Q: A tyrosine stands out among the hydrophobic residues of this site on SigX, an RNA polymerase sigma factor from Clostridium, offering both a ring to pack against and a hydroxyl for hydrogen bonding.

The target is: MKIGEQNLAEEIKNRNSDALEYAIDNYGKLIYKIVYSILNSFGDKESIQECVSDVFTSVWYNIKTYDNEKASFKSWIIAISKYKAIDYRKKLMKNSNIENINDYNIAALNETEEYILAAENKDEIIKIIKELGIVDCEIFIRRYFLEESIENIARSLGLTRQAIDNRLWRGRKRLKEKMISKVKKERI

The starting minibinder, 68 residues long, is: SEELREIFDAKAESMARRLAELVREAREAGGEERERALQEVYDYGFQFTLFLHISKDILEEEEEEEEQ

This is the structural model for those sequences.
């Protein structure tokens, strides 16, 4: 059976090793960049590669918890990547005696700005987010791509949780309005 | 609302199909062209992930308002 996006998760559930190879070939670089963005300041190359390997091992053993009604497979492995990388970073920070919770997000913040600068504006999602301004764009990337808690973002930026919530709400409203307007124009 | 969900679901499906196409093209490319194609996969995947997570909150927010 040929492995493709439509059957990838089911074939991993069926323990088809060709499906795991497909996932590595097609998502490996993305996972590597995510892990690198979190571990770069704390781990060496070997630690980063080990974490990437653990991500795919976790996919293999935890695929039965994946629910395609709740999330895409891509979103699911990205979440595993972040959690694994954060766990590795905590271990590395213990060895370096770094205990500040704000340090938890320093490498992610730098990579957030790199993602913003490097992303091509070919799809309207990143364009809309960039139009919110630098601070709100950072908050959106950290909340929705890096899945940081609102409390961590607020503490890191010196803002209240309510201020972060309000900024997120306004940005979501802007995206919703843009999406509705665009679809109605295209259908006329 | 149901119209909003249909709009966001259609966009998500369009983005997923485009991402799958980019992955296929990167797998078939060779040499330096493969590296550029893989970067395109990453950039589009970044936007797709943002869209999915943001739209989830938007749709949940709309459902809460309708229940009031």
């Amino acid at each position: 059976m040929k492995i493709g996006e439509q059957n990838l998760a089911e074939e991993i559930k069926n323990r088809n090793s060709d499906a795991l190879e497909y996932a590595i070939d097609n998502y490996g670089k993305l996972i590597y960049k995510i892990v690198y963005s979190i571990l770069n300041s704390f781990g060496d190359k070997e630690s980063i590669q080990e974490c990437v390997s653990d991500v795919f091992t976790s996919v293999w053993y935890n695929i039965k918890t994946y629910d395609n009604e709740k999330a895409s497979f891509k979103s699911w492995i990205i979440a595993i990547s972040k959690y694994k990388a954060i766990d590795y970073r905590k271990k590395l920070m213990k060895n370096s005696n770094i205990e500040n919770i704000n340090d938890y997000n320093i490498a992610a913040l730098n990579e957030t700005e790199e993602y913003i600068l490097a992303a091509e504006n070919k799809d309207e999602i990143i364009k809309i987010i960039k139009e919110l301004g630098i601070v709100d764009c950072e908050i959106f990337i950290r909340r929705y791509f890096l899945e940081e808690s609102i409390e961590n973002i607020a503490r890191s930026l010196g803002l209240t949780r309510q201020a972060i919530d309000n900024r997120l709400w306004r940005g979501r409203k802007r995206l919703k309005e843009k999406m509705i307007s665009k679809v109605k124009k295209e259908r006329i | 609302s149901e119209e909003l969900r249909e709009i966001f679901d259609a966009k998500a499906e369009s983005m997923a199909r485009r991402l799958a196409e980019l992955v296929r093209e990167a797998r078939e490319a060779g040499g330096e062209e493969r590296e550029r194609a893989l970067q395109e996969v990453y950039d589009y995947g970044f936007q797709f992930t943002l869209f999915l997570h943001i739209s989830k909150d938007i749709l949940e927010e709309e459902e809460e308002e309708e229940e009031q």

How do they meet?

A: That tyrosine is the target's Tyr144, and the binder's second helix surrounds it with Leu50, His53, Ile54 and Asp57. The first helix lies against target Met179 and its neighbours. All structures and binding changes here are computed, not measured.

Q: The first round is Y42R, replacing a second-helix tyrosine that rests on target Lys33. Say whether it raises binding.

A: It doesn't; predicted binding is flat, so the starting design remains the current lead. The pose shifts and the arginine finds no steady partner, suggesting that the lysine contact matters little.

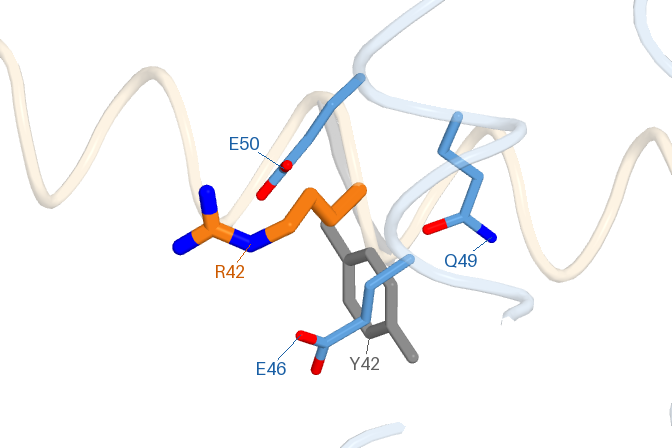
Y42R near target Glu46, Gln49 and Glu50, with the old side chain gray, the new one orange and target residues blue. Here and below, any dashes link polar atoms that lie close in one sampled model; the description keeps to bonds found in a majority of the models.

Q: Should R27K, E35H and E61F go into affinity maturation? Of these binder residues, only Glu61 has a steady partner, forming a salt bridge with target Arg172.

A: No; together they are predicted to undermine binding severely. No reliable pose emerges. Losing the salt bridge is a plausible cause, though the substitutions can't be separated.

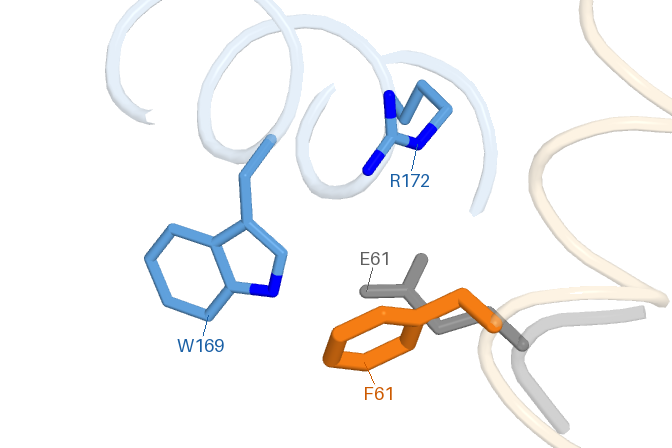
E61F beside target Trp169 and Arg172.

Q: Y42W, T49L and H53Q alter residues touching target Lys33, Phe145 and Tyr144 respectively. Pick the word for this variant's binding: stronger or weaker?

A: Weaker, by prediction, so it is dropped. Its placement is uncertain, leaving no contacts to explain the loss.

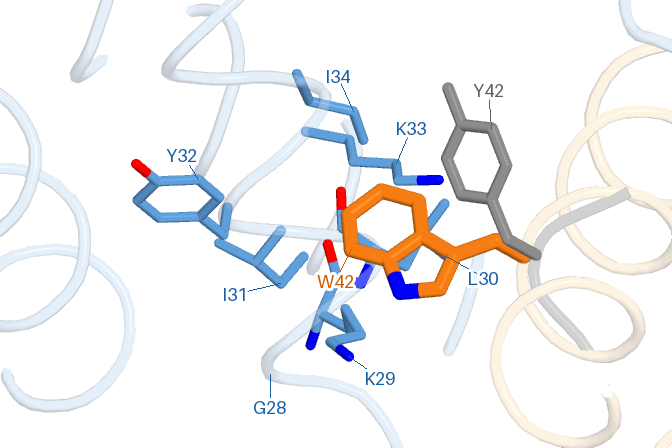
Y42W near target Lys29, Tyr32 and Lys33.

Q: F46M replaces a second-helix ring lying against target Tyr115, Ala119, Ile126, Ile141 and Phe145. Is the binder weaker or stronger?

A: Neither, as modelled, and the current lead stays. Methionine still reaches target Tyr115, Ile141 and Phe145, so a flexible hydrophobic chain apparently serves as well as the ring.

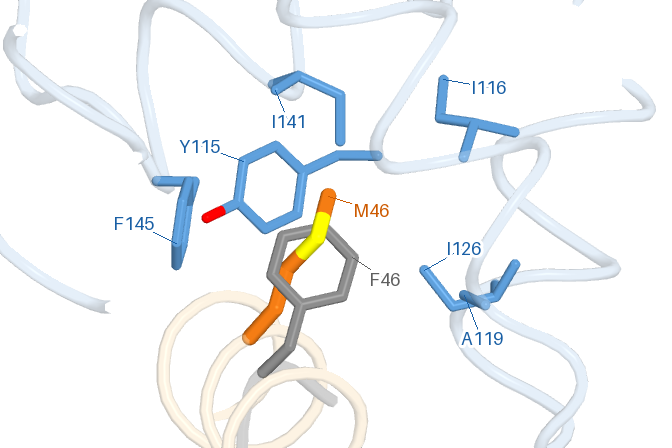
F46M among target Tyr115, Ile126, Ile141 and Phe145.

Q: E61D shortens the acid paired with target Arg172. Does it disrupt association?

A: No, association is predicted to improve, and this becomes the current lead. The salt bridge survives while the pose shifts. The shorter chain may hold the charge pair with less freedom to move, but the contacts alone don't explain the gain.

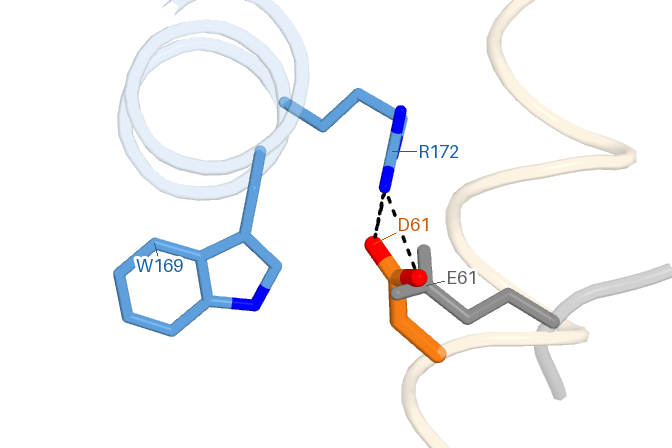
E61D beside target Trp169 and Arg172.

Q: Binder Phe8 touches target Met179, binder Ile54 sits among target Phe140, Tyr144 and Leu175, and binder Glu62 pairs with target Lys176. Tell me whether F8W, I54L and E62W leave binding better or worse.

A: Far worse in the prediction, with no dependable pose, so none is kept. The tryptophans add bulk, one removes a charge pair, and leucine branches differently from isoleucine; any of these could spoil the fit.

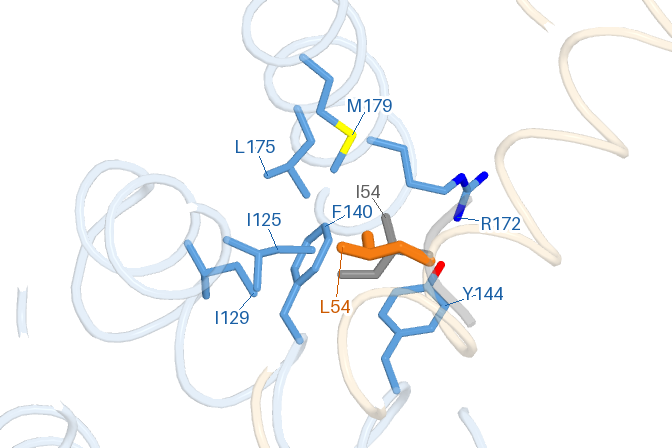
I54L among target Phe140, Tyr144 and Leu175.

Q: Say whether F8Y, G45S and L50F raise binding. Binder Phe8 meets target Met179, Gly45 has no steady partner, and Leu50 nestles among target Ile125, Ile126, Ile129, Ile141, Tyr144 and Phe145.

A: They don't; they lower predicted binding sharply and are discarded. The binder can't be placed with confidence. One possibility is that a ring fits poorly in the space around the leucine.

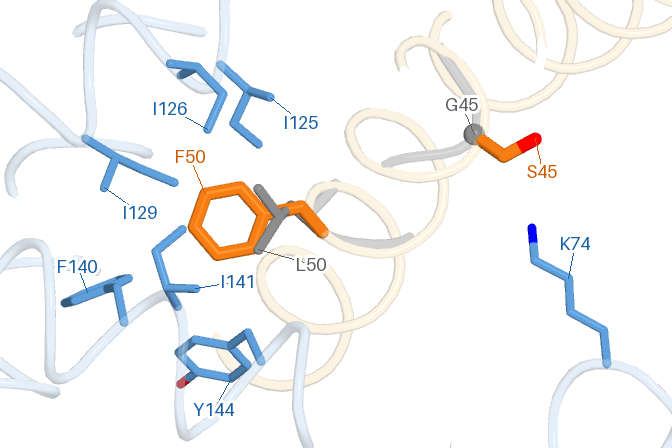
L50F and G45S with target Ile125, Ile129, Ile141 and Tyr144.

Q: Should L50Q, D61E and E62W go forward? They change that same enclosed leucine and the acids paired with target Arg172 and Lys176.

A: No; they are expected to weaken binding greatly. The pose is unresolved, but there are several suspects: a polar amide in a hydrophobic pocket, reversal of the helpful E61D, and a lost negative charge.

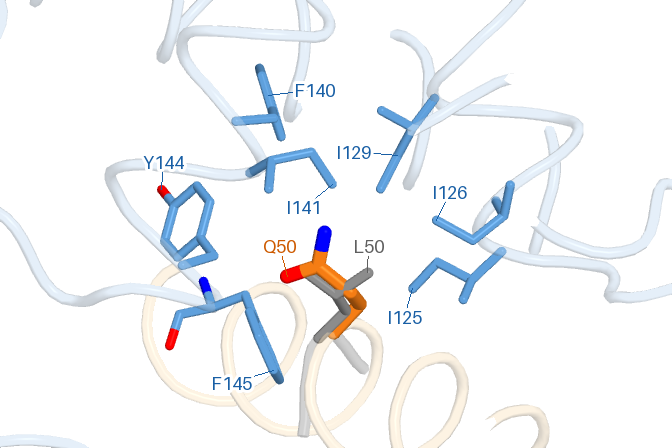
L50Q among target Ile125, Ile129, Tyr144 and Phe145.

Q: This round combines Q39E, F46W and D57Y. Binder Gln39 has no steady contact, Phe46 lies on the patch around target Phe145, and Asp57 hydrogen-bonds to target Tyr144 beside Arg172. Which word fits: stronger or weaker?

A: Much weaker, as computed, so the current lead holds. Without a trustworthy pose, crowding by the larger rings and loss of the aspartate's hydrogen bond are only guesses.

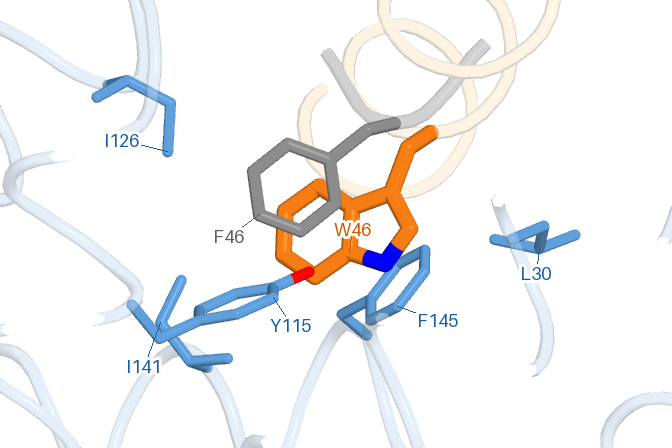
F46W near target Tyr115, Ile126, Ile141 and Phe145.

Q: Weaker or stronger: the binder with L38F, Y42R and E62D? In the current lead, the first two positions lack steady contacts, while Glu62 pairs with target Lys176.

A: Neither; predicted binding is about equal, and they aren't adopted. In a shifted pose, the arginine meets target Ala107 and Ala108, and the phenylalanine finds no partner. The aspartate keeps the salt bridge, hinting that either acid will do there.

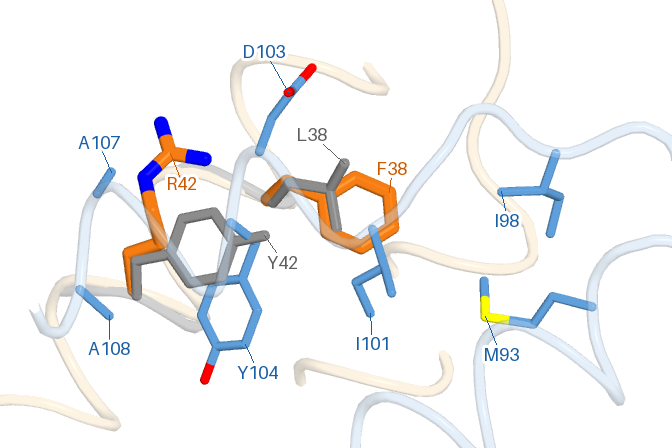
Y42R and L38F near target Tyr104, Ala107 and Ala108.

Q: Do D43N, L50F and I54V disrupt association? Binder Asp43 sits near the like charge of target Glu120, and the other two residues flank target Tyr144.

A: Yes, severely in the prediction, so they are rejected. The asparagine only grazes the target, the phenylalanine loses target Ile126 and Ile141 while gaining Phe140, and the valine no longer reaches target Leu175. Binder Phe46 and Thr49 also lose packing as the pose shifts. Disturbing the core probably outweighs any relief from charge repulsion.

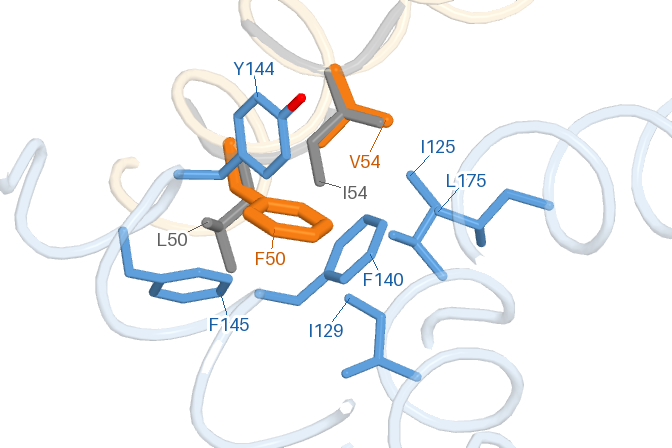
L50F and I54V among target Phe140, Tyr144, Phe145 and Leu175.

Q: Tell me whether Y42R, F48Y and H53N leave binding better or worse. Of the three, only binder His53 has steady contacts, hydrogen-bonding to the backbone of target Tyr144 and leaning on that residue and Glu147.

A: Better, as modelled, and all three enter the current lead. The pose shifts, the arginine brushes target Ser17, and the new tyrosine has no steady partner. Asparagine keeps the backbone hydrogen bond but leaves target Glu147. Its compact amide may fit more easily, though this round can't assign credit.

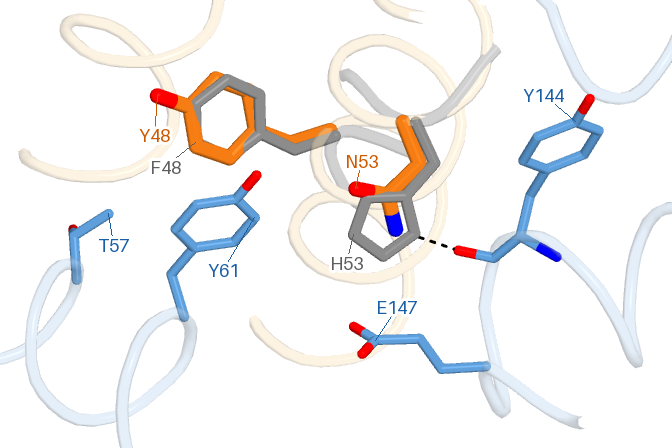
H53N and F48Y with target Thr57, Tyr61, Tyr144 and Glu147.

Q: Say whether A20F, R27W and I54F raise binding. On the binder's first helix, Ala20 skims target Glu50 and Ser53, and Arg27 touches target Ile24; on its second, Ile54 occupies the pocket by target Phe140.

A: They don't; computed binding falls steeply, and the current lead stands. Binder Phe20 has no steady contact, Trp27 meets target Phe56, and Phe54 trades target Ile129 for Ile125. The pocket may prefer isoleucine's shape, but these contacts don't account for so large a drop.

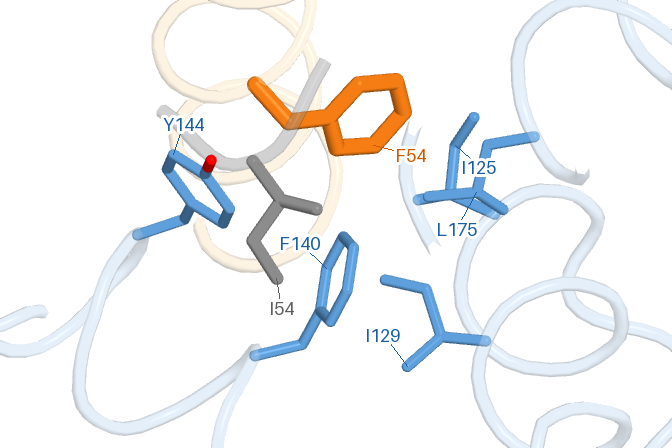
I54F among target Ile125, Ile129, Phe140, Tyr144 and Leu175.

Q: Should L4F, I7L and D57L be carried forward? Binder Leu4 touches target Lys176 and Ile180, Ile7 touches target Val183, and Asp57 bonds to both target Tyr144 and Arg172.

A: No; they are predicted to undermine binding badly, and no convincing pose appears. Leucine can supply neither the aspartate's hydrogen bond nor its salt bridge, which may be part of the cost.

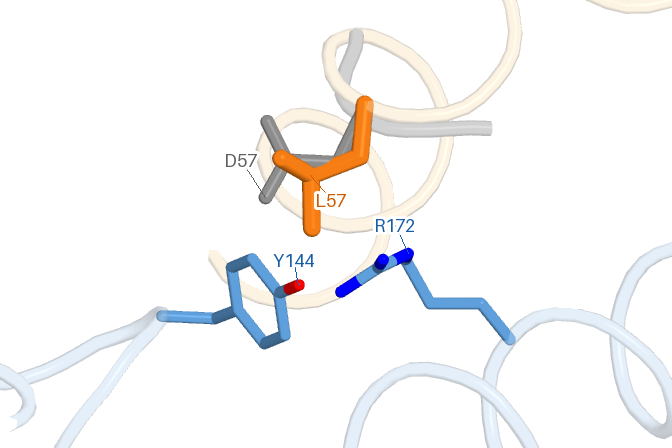
D57L beside target Tyr144 and Arg172.

Q: Take D43G, F46R and L52R. Binder Phe46 rests on target Ile126, Ile141 and Phe145, while the other two lack steady partners. Pick the word: stronger or weaker?

A: Stronger, by prediction, making this the current lead. The binder takes a different pose, with its Arg46 forming salt bridges to target Glu111 and Asp123 while lying against Ile116 and Phe145. Binder Arg52 pairs with target Glu147, and Gly43 just brushes target Asp123. Removing an acid and adding arginines probably suits this acidic rim, though no single substitution is isolated.

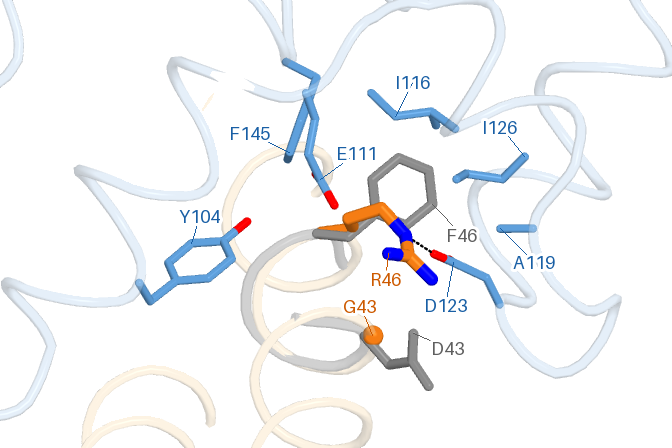
F46R and D43G near target Glu111, Ile116, Asp123 and Phe145.

Q: N53H restores histidine where the binder's asparagine bonds to the backbone of target Tyr144. Weaker or stronger?

A: Weaker in the model, so asparagine stays. Histidine keeps that bond and regains target Glu147, but the pose shifts, and binder Val41, Gly45 and Thr49 all lose contact with target Tyr104. The smaller residue seems to let the helix settle against both tyrosines.

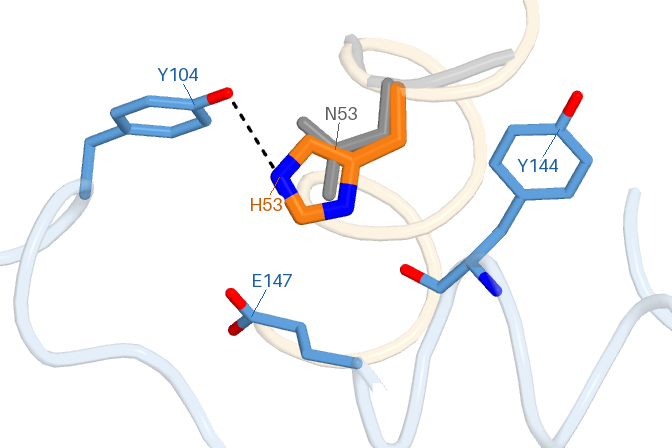
N53H with target Tyr104, Tyr144 and Glu147.

Q: Do R27K, F51M and D57P disrupt association? Binder Arg27 now pairs with target Asp103, Phe51 touches target Ile125, Met179 and Val183, and Asp57 still holds target Tyr144 and Arg172.

A: Yes, predicted association suffers greatly, and they are left out. The pose changes, the lysine has no steady partner, and the methionine loses target Val183. Proline keeps the aspartate's neighbours but neither polar bond, and it may also distort the helix.

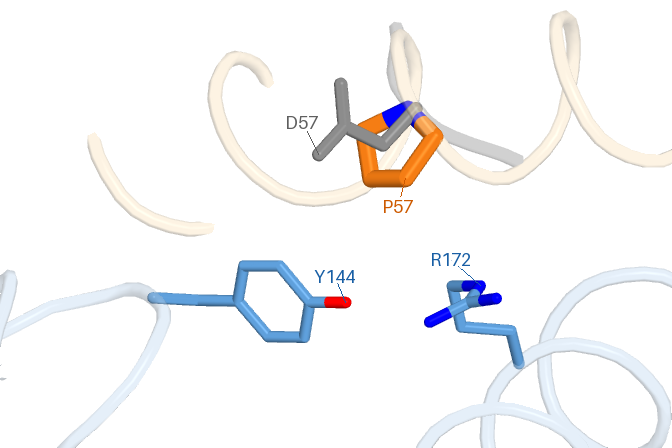
D57P beside target Tyr144 and Arg172.

Q: Which design comes out best overall?

A: The one carrying Y42R, D43G, F46R, F48Y, L52R, H53N and E61D. It is predicted to bind far better than the start, with a confidently modelled interface.

Its sequence is: SEELREIFDAKAESMARRLAELVREAREAGGEERERALQEVRGYGRQYTLFRNISKDILEDEEEEEEQ

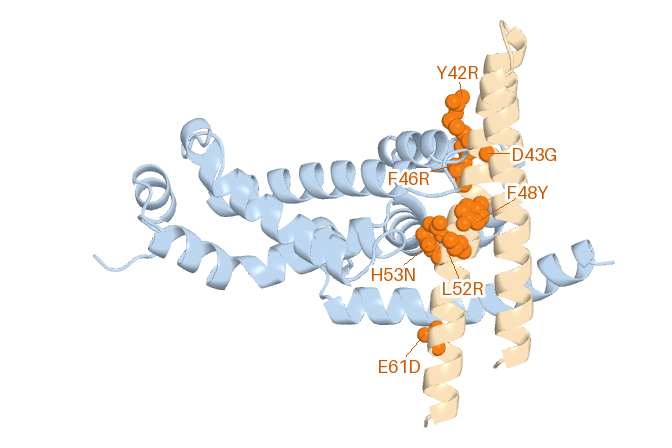
The whole final complex, with the target pale blue, the binder pale orange and side chains that differ from the start as orange spheres.

Q: What does this target want from a binder?

A: The predictions favor a hydrophobic core of binder Leu50, Phe51 and Ile54, with compact polar residues, Asn53 and Asp57, hydrogen-bonding to target Tyr144. Around it they favor complementary charges: binder Arg46 and Arg52 toward the acidic rim, and binder Asp61 and an acid at 62 toward target Arg172 and Lys176. Only the preferences for Asn53 and Asp61 rest on single substitutions.

They disfavor variants that put a ring or an amide at binder position 50, reshape Ile54, or remove the acids at 57, 61 or 62. Each of those warnings comes from combined substitutions, so the blame on any one position remains an inference.